# A Minibinder for MESH1, Pair by Pair

Target, the hydrolase MESH1 from Pancrustacea: MSEPCPPRGNSESVAAAIIRCVNFSAIKHRKQRRKDPQQTPYINHPIGVAYLLVEAGVEDVDVLQAALLHDTVEDTDTSPQELQDVFGPRVAGLVAEVTDDKSLPFKRTKAPSDCACCKCLP
Starting binder, a minibinder of 70 residues: QREKYIILILIAILFEENGKIEEFIEIARNFSLKSLIELKEELQRYFGNIKEGREMIKKIEEIIEEKENQ

A model of the two together, with the target as the first chain:
Amino acid sequence: MSEPCPPRGNSESVAAAIIRCVNFSAIKHRKQRRKDPQQTPYINHPIGVAYLLVEAGVEDVDVLQAALLHDTVEDTDTSPQELQDVFGPRVAGLVAEVTDDKSLPFKRTKAPSDCACCKCLP
Amino acid sequence: QREKYIILILIAILFEENGKIEEFIEIARNFSLKSLIELKEELQRYFGNIKEGREMIKKIEEIIEEKENQ
Repeated sequence: MSEPCPPRGNSESVAAAIIRCVNFSAIKHRKQRRKDPQQTPYINHPIGVAYLLVEAGVEDVDVLQAALLHDTVEDTDTSPQELQDVFGPRVAGLVAEVTDDKSLPFKRTKAPSDCACCKCLP
Repeated sequence: QREKYIILILIAILFEENGKIEEFIEIARNFSLKSLIELKEELQRYFGNIKEGREMIKKIEEIIEEKENQ
């Protein structure tokens, strides 16, 4: 008694993977606008990020999807679990790390190492 | 390889958001000389053919020169 070999999962083309991801992200950001005077739909930002990665020679579909999704957890009601369920653990992990690192690089203290801002001069 | 792609995404985010490059450059002035040289090498490798990449490389080079002349 052997179980039939399951059919292979559908192989998704690169174009389909990217369009599916853009559609997901656009829906998540549908009410969000950039702060420019034209109130540009927010989806323009993650698309621009993914575009720059393509211009830099990035071909990794998971990386491009992570760029398209990188603000969904932070700015929308999307959970990390939803990203994992829809796009898999690598994409969800990349989004989580980008979100954490955006916070960390900008949290460095700029405290001066001397008292130049202070009026205690010898 | 995974750490590399995180850095690439973060750089692309900086390039896409107005004003973020200038904020980053002010933070980068506090980086070590070693970290600045490594950042420059990654920018050259992946973003050297992109206008925003070339502009950032120039700014990072200026910081490196300032630190070397102190």

MESH1 breaks down the bacterial alarm nucleotide ppGpp. The site on it was mostly helical, with a greasy centre (Val49, Leu52, Leu53, Val63, Val98) and charged or polar residues around it (Arg34, His45, Glu97, Lys102). Phe106 offered an aromatic surface to one side.

The starting binder met this site mainly with helix 1. There, Ile6, Ile9 and Ile13 lay against the greasy centre, while Glu16 paired with the target's Arg34 and His45. Phe47, at the end of helix 3, and Ile50, in the loop after it, covered the target's Ala56.

Nobody measured binding here: the structures and the outcomes alike were computed by a structure prediction model. Each mutant was compared with the baseline, meaning the best design so far.

## p.Leu8Phe/p.Ile50Leu

The first mutant put a larger aromatic at position 8 of helix 1 and reshaped the side chain at loop position 50. Predicted binding was essentially unchanged, and the baseline stayed as it was. Phe8 kept the same light contact with the target's Leu53 and Val58 that Leu8 had. Leu50 still met Glu55 but lost Ala56, while the binder's Asn49 gained a hydrogen bond to the backbone of Glu55. The small loss and small gain may have offset each other.

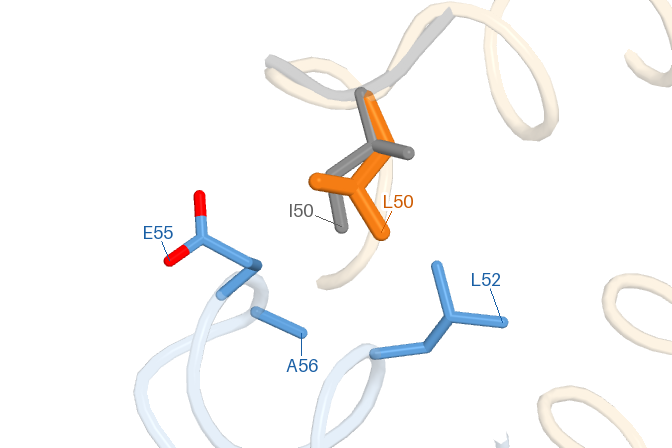
Close-up of p.Ile50Leu, with the old side chain in gray, the new one in orange, and target residues Leu52, Glu55 and Ala56 in blue. These views use one predicted model apiece and draw its polar contacts as dashes; the discussion ignores those that don't recur across predictions.

## p.Asn49His/p.Ile50Met

Next, both substitutions fell in the loop after helix 3. This time predicted binding was improved, so His49 and Met50 were carried into the baseline. Asn49 had made no steady contact; His49 formed a hydrogen bond to the backbone of the target's Glu55. Met50 kept Ile50's contacts with Glu55 and Ala56 and added Leu52. A long, flexible, nonpolar side chain probably suits that patch, though the pair can't be split into separate contributions.

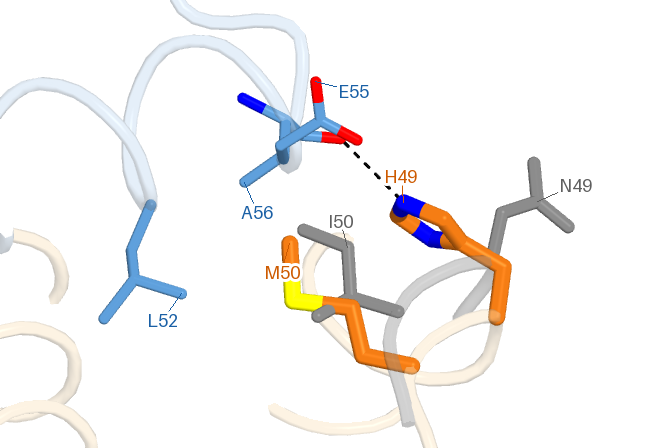
Close-up of p.Asn49His and p.Ile50Met, with target residues Leu52, Glu55 and Ala56.

## p.Glu3Tyr/p.Leu39Ile

Here an acid near the start of helix 1 became an aromatic, and a leucine in helix 3 became its branched isomer. Predicted binding was reduced, and the baseline was kept. Yet both new side chains gained a partner: Tyr3 lay against the target's Arg108, and Ile39 against Phe106. The one listed loss was Ile6's contact with Leu94. That may have contributed, but the contacts don't settle which substitution did the harm.

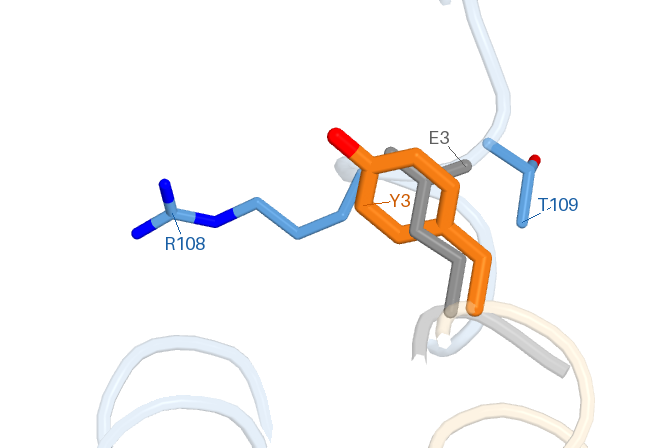
Close-up of p.Glu3Tyr, with target residues Arg108 and Thr109.

## p.Ile6Phe/p.Ser35Trp

This mutant added two aromatics, one in helix 1 and one in helix 3. The model again gave reduced binding, so neither was kept. Ile6 had touched the target's Leu94, Glu97 and Val98; Phe6 held only Glu97. The neighbouring salt bridge between the binder's Arg2 and Glu97 was lost too. Trp35 did find Phe106, and Ile9 picked up Ala66 and Ala67, but these gains didn't make up the difference. Perhaps Phe6 was simply too bulky for the space Ile6 had filled.

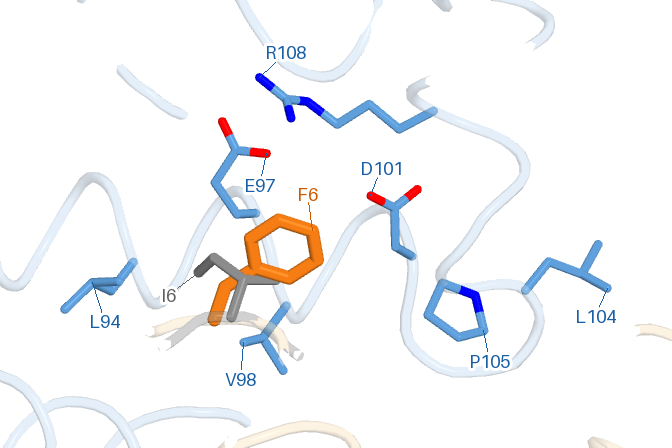
Close-up of p.Ile6Phe, with target residues including Leu94, Glu97, Val98 and Pro105.

## p.His49Leu/p.Met50Leu

Back in the loop, both recently adopted residues became leucine. Predicted binding was reduced, and His49 and Met50 stayed. Leu49 had no steady contact where His49 had bonded to the backbone of the target's Glu55. Leu50 also lost everything Met50 had reached: Leu52, Glu55 and Ala56. Leucine's side chain can't form hydrogen bonds, which likely explains part of the loss. Leu50 had kept Glu55 when Asn49 was beside it, so the neighbouring residue may matter as well.

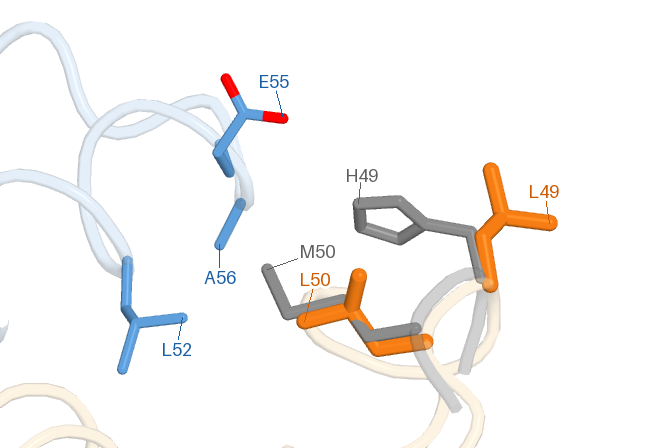
Close-up of p.His49Leu and p.Met50Leu, with target residues Leu52, Glu55 and Ala56.

## p.Ile9Gln/p.Leu10Met

Two neighbours in the middle of helix 1 changed together. The drop in predicted binding was large, and the baseline held. Gln9 stayed against the target's Val63 and Val98, just as Ile9 had been, while Met10 gained Lys102 and Pro105. On contacts alone, that looks no worse. A plausible reason is polarity: glutamine's amide sat against two valines that can't form hydrogen bonds with their side chains. The effect of Met10 can't be separated from it.

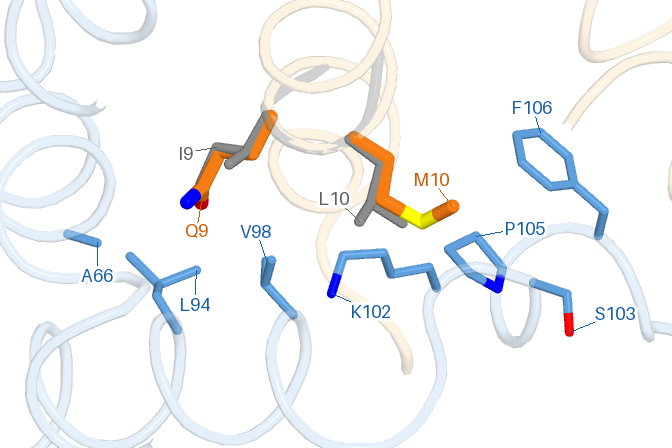
Close-up of p.Ile9Gln and p.Leu10Met, with target residues including Val98, Lys102, Pro105 and Phe106.

## p.Glu16Tyr/p.Lys67Gln

One substitution here sat at the heart of the interface, in helix 1; the other was in helix 4, away from the target. Predicted binding was greatly reduced, so Glu16 and Lys67 remained. Glu16 had formed a salt bridge with the target's Arg34 and a hydrogen bond to His45. Tyr16 made neither, although it still touched His45, Gly48 and Leu52. Position 67 had no steady contact before or after. The loss of the negative charge facing Arg34 is the likeliest reason.

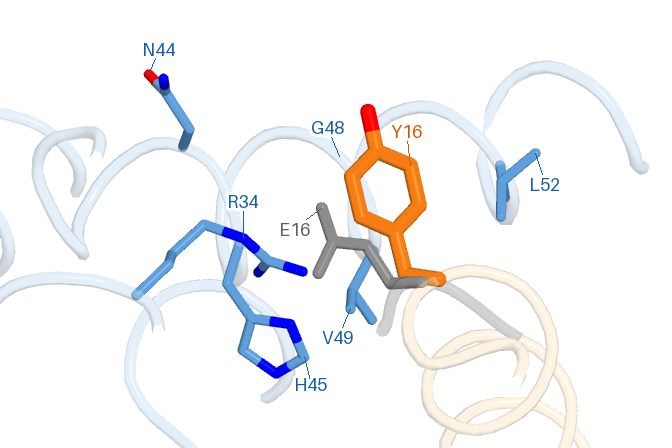
Close-up of p.Glu16Tyr, with target residues including Arg34, His45, Gly48 and Leu52.

## p.Glu3Tyr/p.Glu42Ile

Tyr3 came back, now paired with a substitution in helix 3 instead of p.Leu39Ile. Predicted binding was improved, and both residues joined the baseline beside His49 and Met50. The contacts don't explain why. Tyr3 only grazed the target's Arg108, Ile42 had no steady contact, and Ile6 again lost Leu94. The pose did shift. What the result shows is that Tyr3 isn't harmful in every setting; whether Ile42 helped, or Ile39 had hurt earlier, stays open.

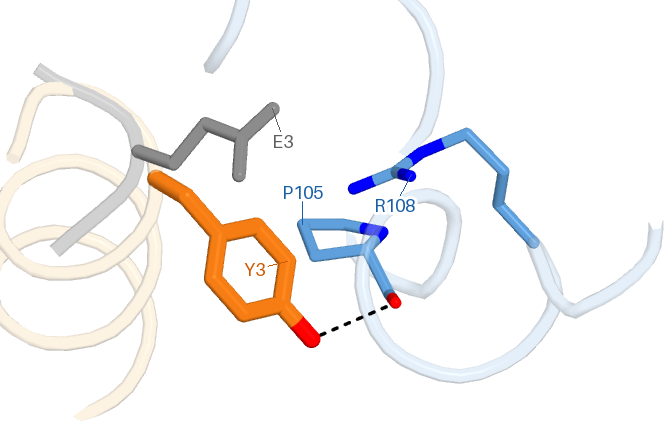
Close-up of p.Glu3Tyr, with target residues Pro105 and Arg108.

## p.Leu10Tyr/p.Glu68Leu

In the new baseline, Leu10 lay against the target's Val98, Lys102 and Pro105. Tyrosine took its place, while Glu68 in helix 4 became leucine. Predicted binding was about unchanged, and the baseline wasn't altered. Tyr10 gave up Lys102 and Pro105 but kept Val98 and added a hydrogen bond to that residue's backbone. This looks like a trade of greasy contact for a polar one. Position 68 made no steady contact in either version.

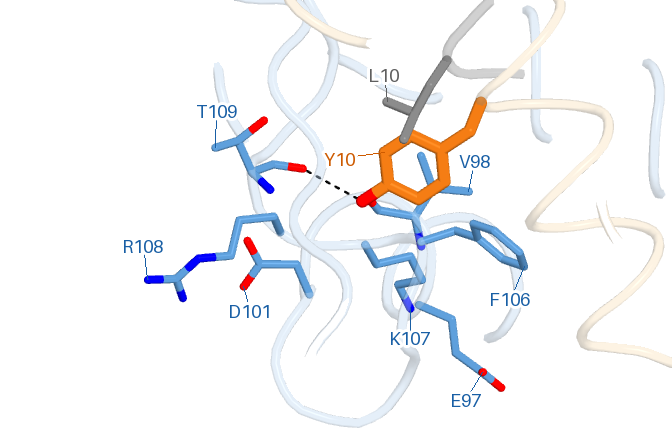
Close-up of p.Leu10Tyr, with target residues including Glu97, Val98, Asp101 and Phe106.

## p.Leu10Trp/p.Glu16Ile

Position 10 now took the largest aromatic, and Glu16 gave way to a greasy side chain. The result was a large reduction in predicted binding, and both original residues stayed. Ile16 kept every packing contact that Glu16 had made, with the target's His45, Gly48, Val49 and Leu52, but lost the salt bridge to Arg34 and the hydrogen bond to His45. Trp10 retained only Pro105. Since Tyr16 had also cost the charge, its loss is again a likely cause, though Trp10 may have added to it.

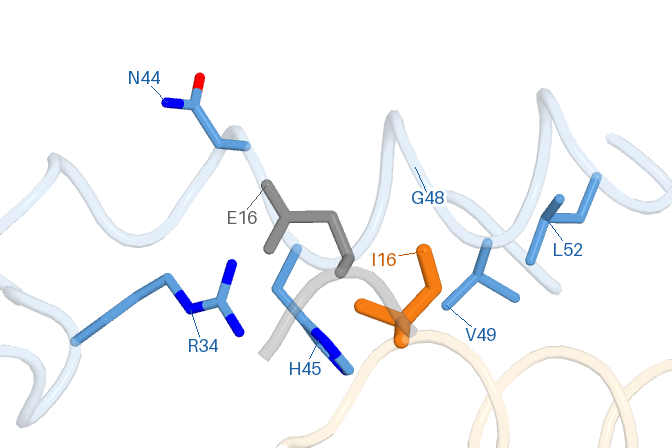
Close-up of p.Glu16Ile, with target residues including Arg34, His45, Val49 and Leu52.

## p.Tyr3Lys/p.Glu17Tyr

This mutant made position 3 basic and position 17, at the end of helix 1, aromatic. Predicted binding was unchanged, so the baseline stood. Lys3 exchanged Tyr3's light touch on the target's Arg108 for contact with Pro105. Tyr17 still lay against His45, but its hydrogen bond now went to Tyr42. One set of modest contacts seems to have replaced another.

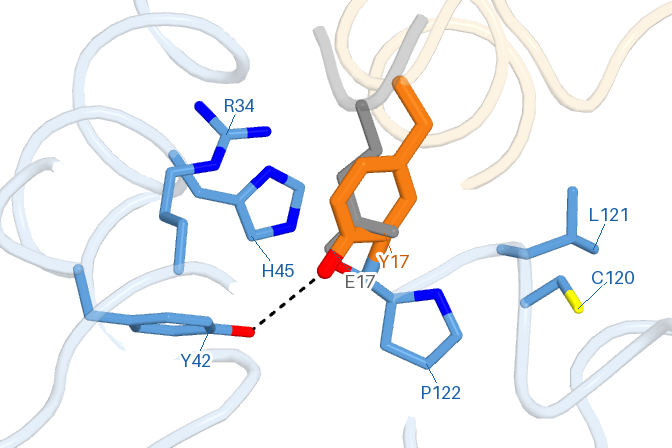
Close-up of p.Glu17Tyr, with target residues including Arg34, Tyr42 and His45.

## p.Ala12Gly/p.Leu39Phe

Helix 1 lost a methyl group at position 12, and helix 3 gained an aromatic ring at position 39. Predicted binding was reduced; Ala12 and Leu39 were retained. Ala12 had sat against the target's Leu53, whereas Gly12 made only slight contact with Val49 and Leu52. Phe39 still met Phe106, as Leu39 had. Glycine's missing side chain and its tendency to loosen helices may account for the drop, but Phe39 isn't cleared.

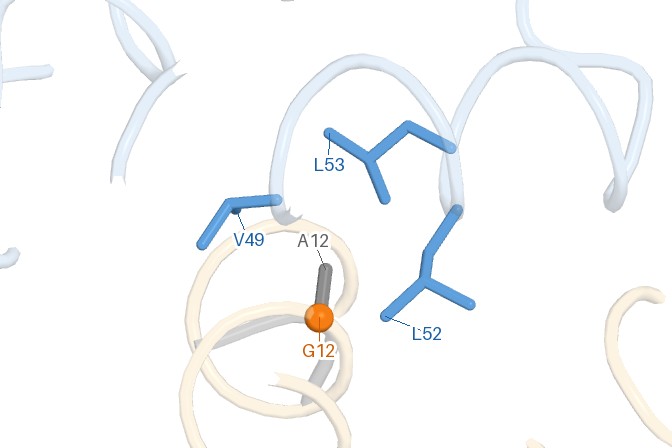
Close-up of p.Ala12Gly, with target residues Val49, Leu52 and Leu53.

## p.Ile7Thr/p.Ile13Arg

Two isoleucines in helix 1 were replaced by a smaller polar residue and a long charged one. Predicted binding came out unchanged, with no update to the baseline. Thr7 still touched the target's Phe106. Arg13 kept Val49 and His70, and added hydrogen bonds to His70 and to the backbone of Val98. Those extra bonds brought no net gain, perhaps because burying a charge has its own cost.

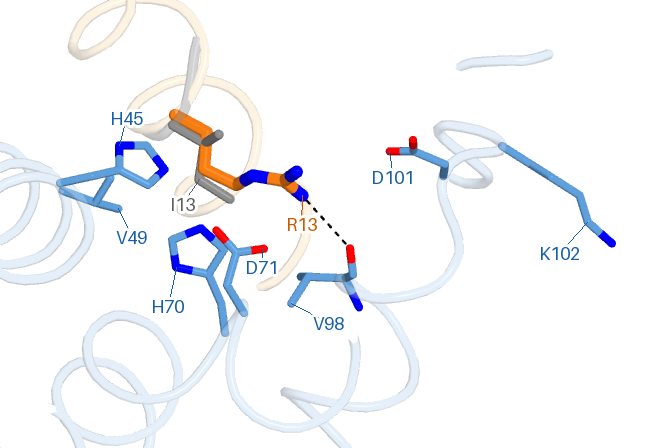
Close-up of p.Ile13Arg, with target residues including Val49, His70 and Val98.

## p.Tyr46Leu/p.His49Lys

Here an aromatic near the end of helix 3 became leucine, and the loop histidine became lysine. Predicted binding was greatly reduced, leaving His49 in place. Lys49 made no steady contact, so the bond to the backbone of the target's Glu55 was gone. Met50, though itself unchanged, lost Glu55 and Ala56. Leu46 kept the same faint contact with Ala56 as Tyr46. Losing hold of this patch probably mattered, though the share due to each substitution is unknown.

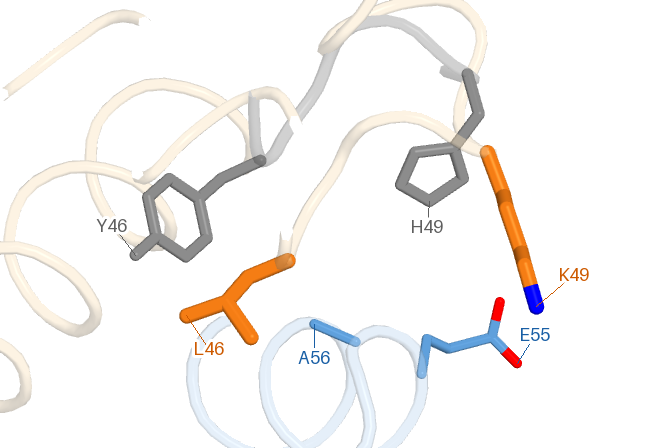
Close-up of p.Tyr46Leu and p.His49Lys, with target residues Glu55 and Ala56.

## p.Tyr5Glu/p.Glu17Ser

An acid replaced the aromatic at position 5 of helix 1, and serine replaced the acid at position 17. Predicted binding was unchanged, and the baseline remained. Glu5 stayed against the target's Val63 and formed a salt bridge with Arg90, but it also brought its negative charge close to Asp60. That attraction and repulsion may have roughly cancelled. Ser17 lost the hydrogen bond to His45 and kept only a faint touch.

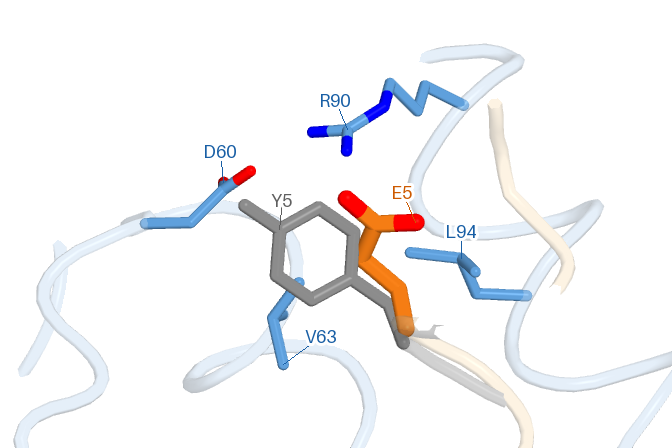
Close-up of p.Tyr5Glu, with target residues Asp60, Val63, Arg90 and Leu94.

## p.Leu8Gly/p.Leu39Phe

Phe39 returned, this time with glycine at position 8 of helix 1. Predicted binding was greatly reduced, and neither substitution was kept. Phe39 again met the target's Phe106. Gly8 kept a trace of Leu53 but lost Val58. Elsewhere, Arg2, Ser35 and Tyr46 all gained contacts, so the contact changes don't explain so large a drop. Glycine loosening helix 1 is one possible reason.

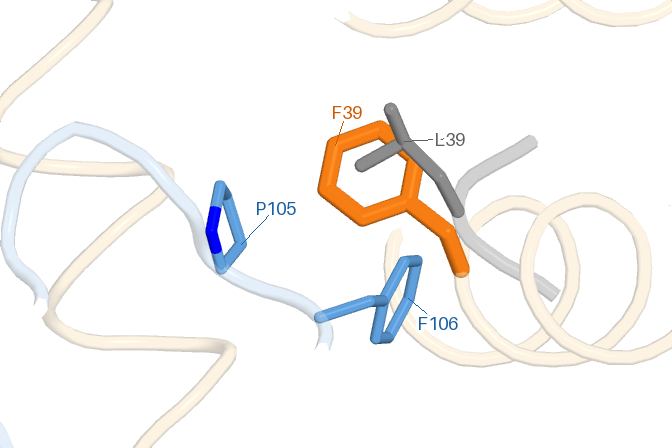
Close-up of p.Leu39Phe, with target residues Pro105 and Phe106.

## The final design

The best design was therefore the starting binder with p.Glu3Tyr/p.Glu42Ile/p.Asn49His/p.Ile50Met. Its predicted binding was greatly improved over the start, and the model placed its interface with confidence.

Final binder: QRYKYIILILIAILFEENGKIEEFIEIARNFSLKSLIELKEILQRYFGHMKEGREMIKKIEEIIEEKENQ

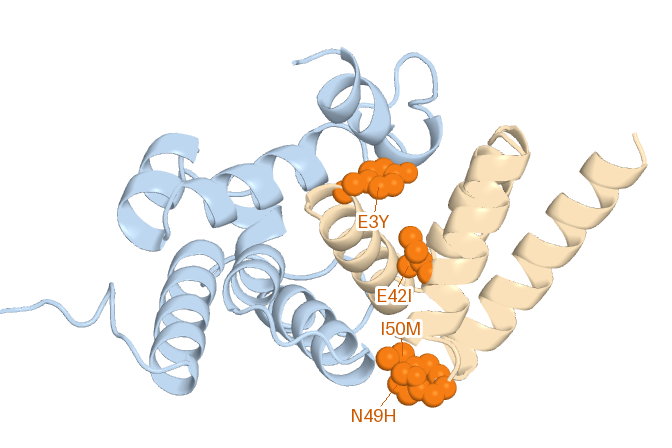
The whole final complex, with the target in pale blue, the binder in pale orange, and the side chains that differ from the start as orange spheres.

## What this target wants from a binder

The predictions favor a first helix that is greasy along its centre and acidic at position 16. Glu16, facing the target's Arg34 and His45, had the clearest support: both tyrosine and isoleucine there came with large reductions, even when the packing survived.

Around it, the predictions favor isoleucine at positions 6 and 9, against Val98 and its neighbours, and alanine at position 12, beside Leu53. Phenylalanine at 6, glutamine at 9 and glycine at 12 all came with losses, each alongside a second substitution. Glycine at position 8 also looks best avoided, while phenylalanine was tolerated there. Position 10 accepted tyrosine; methionine and tryptophan appeared only in mutants that fared much worse, for reasons that may lie with their partners.

In the loop, the favored pair is a histidine at 49 that can bond to the backbone of Glu55, and a methionine at 50 that covers Leu52 and Ala56. Leucine or lysine at 49 lost that bond. At position 39, leucine against Phe106 is the safest choice, since isoleucine and phenylalanine appeared only in weaker mutants, though never alone.

Positions 5, 7, 13 and 17 tolerated changes in polarity or charge, and position 3 accepted either tyrosine or lysine in the later baseline. These are places to adjust other properties of the binder, with the caution that every substitution here was tested in a pair, and only in a model.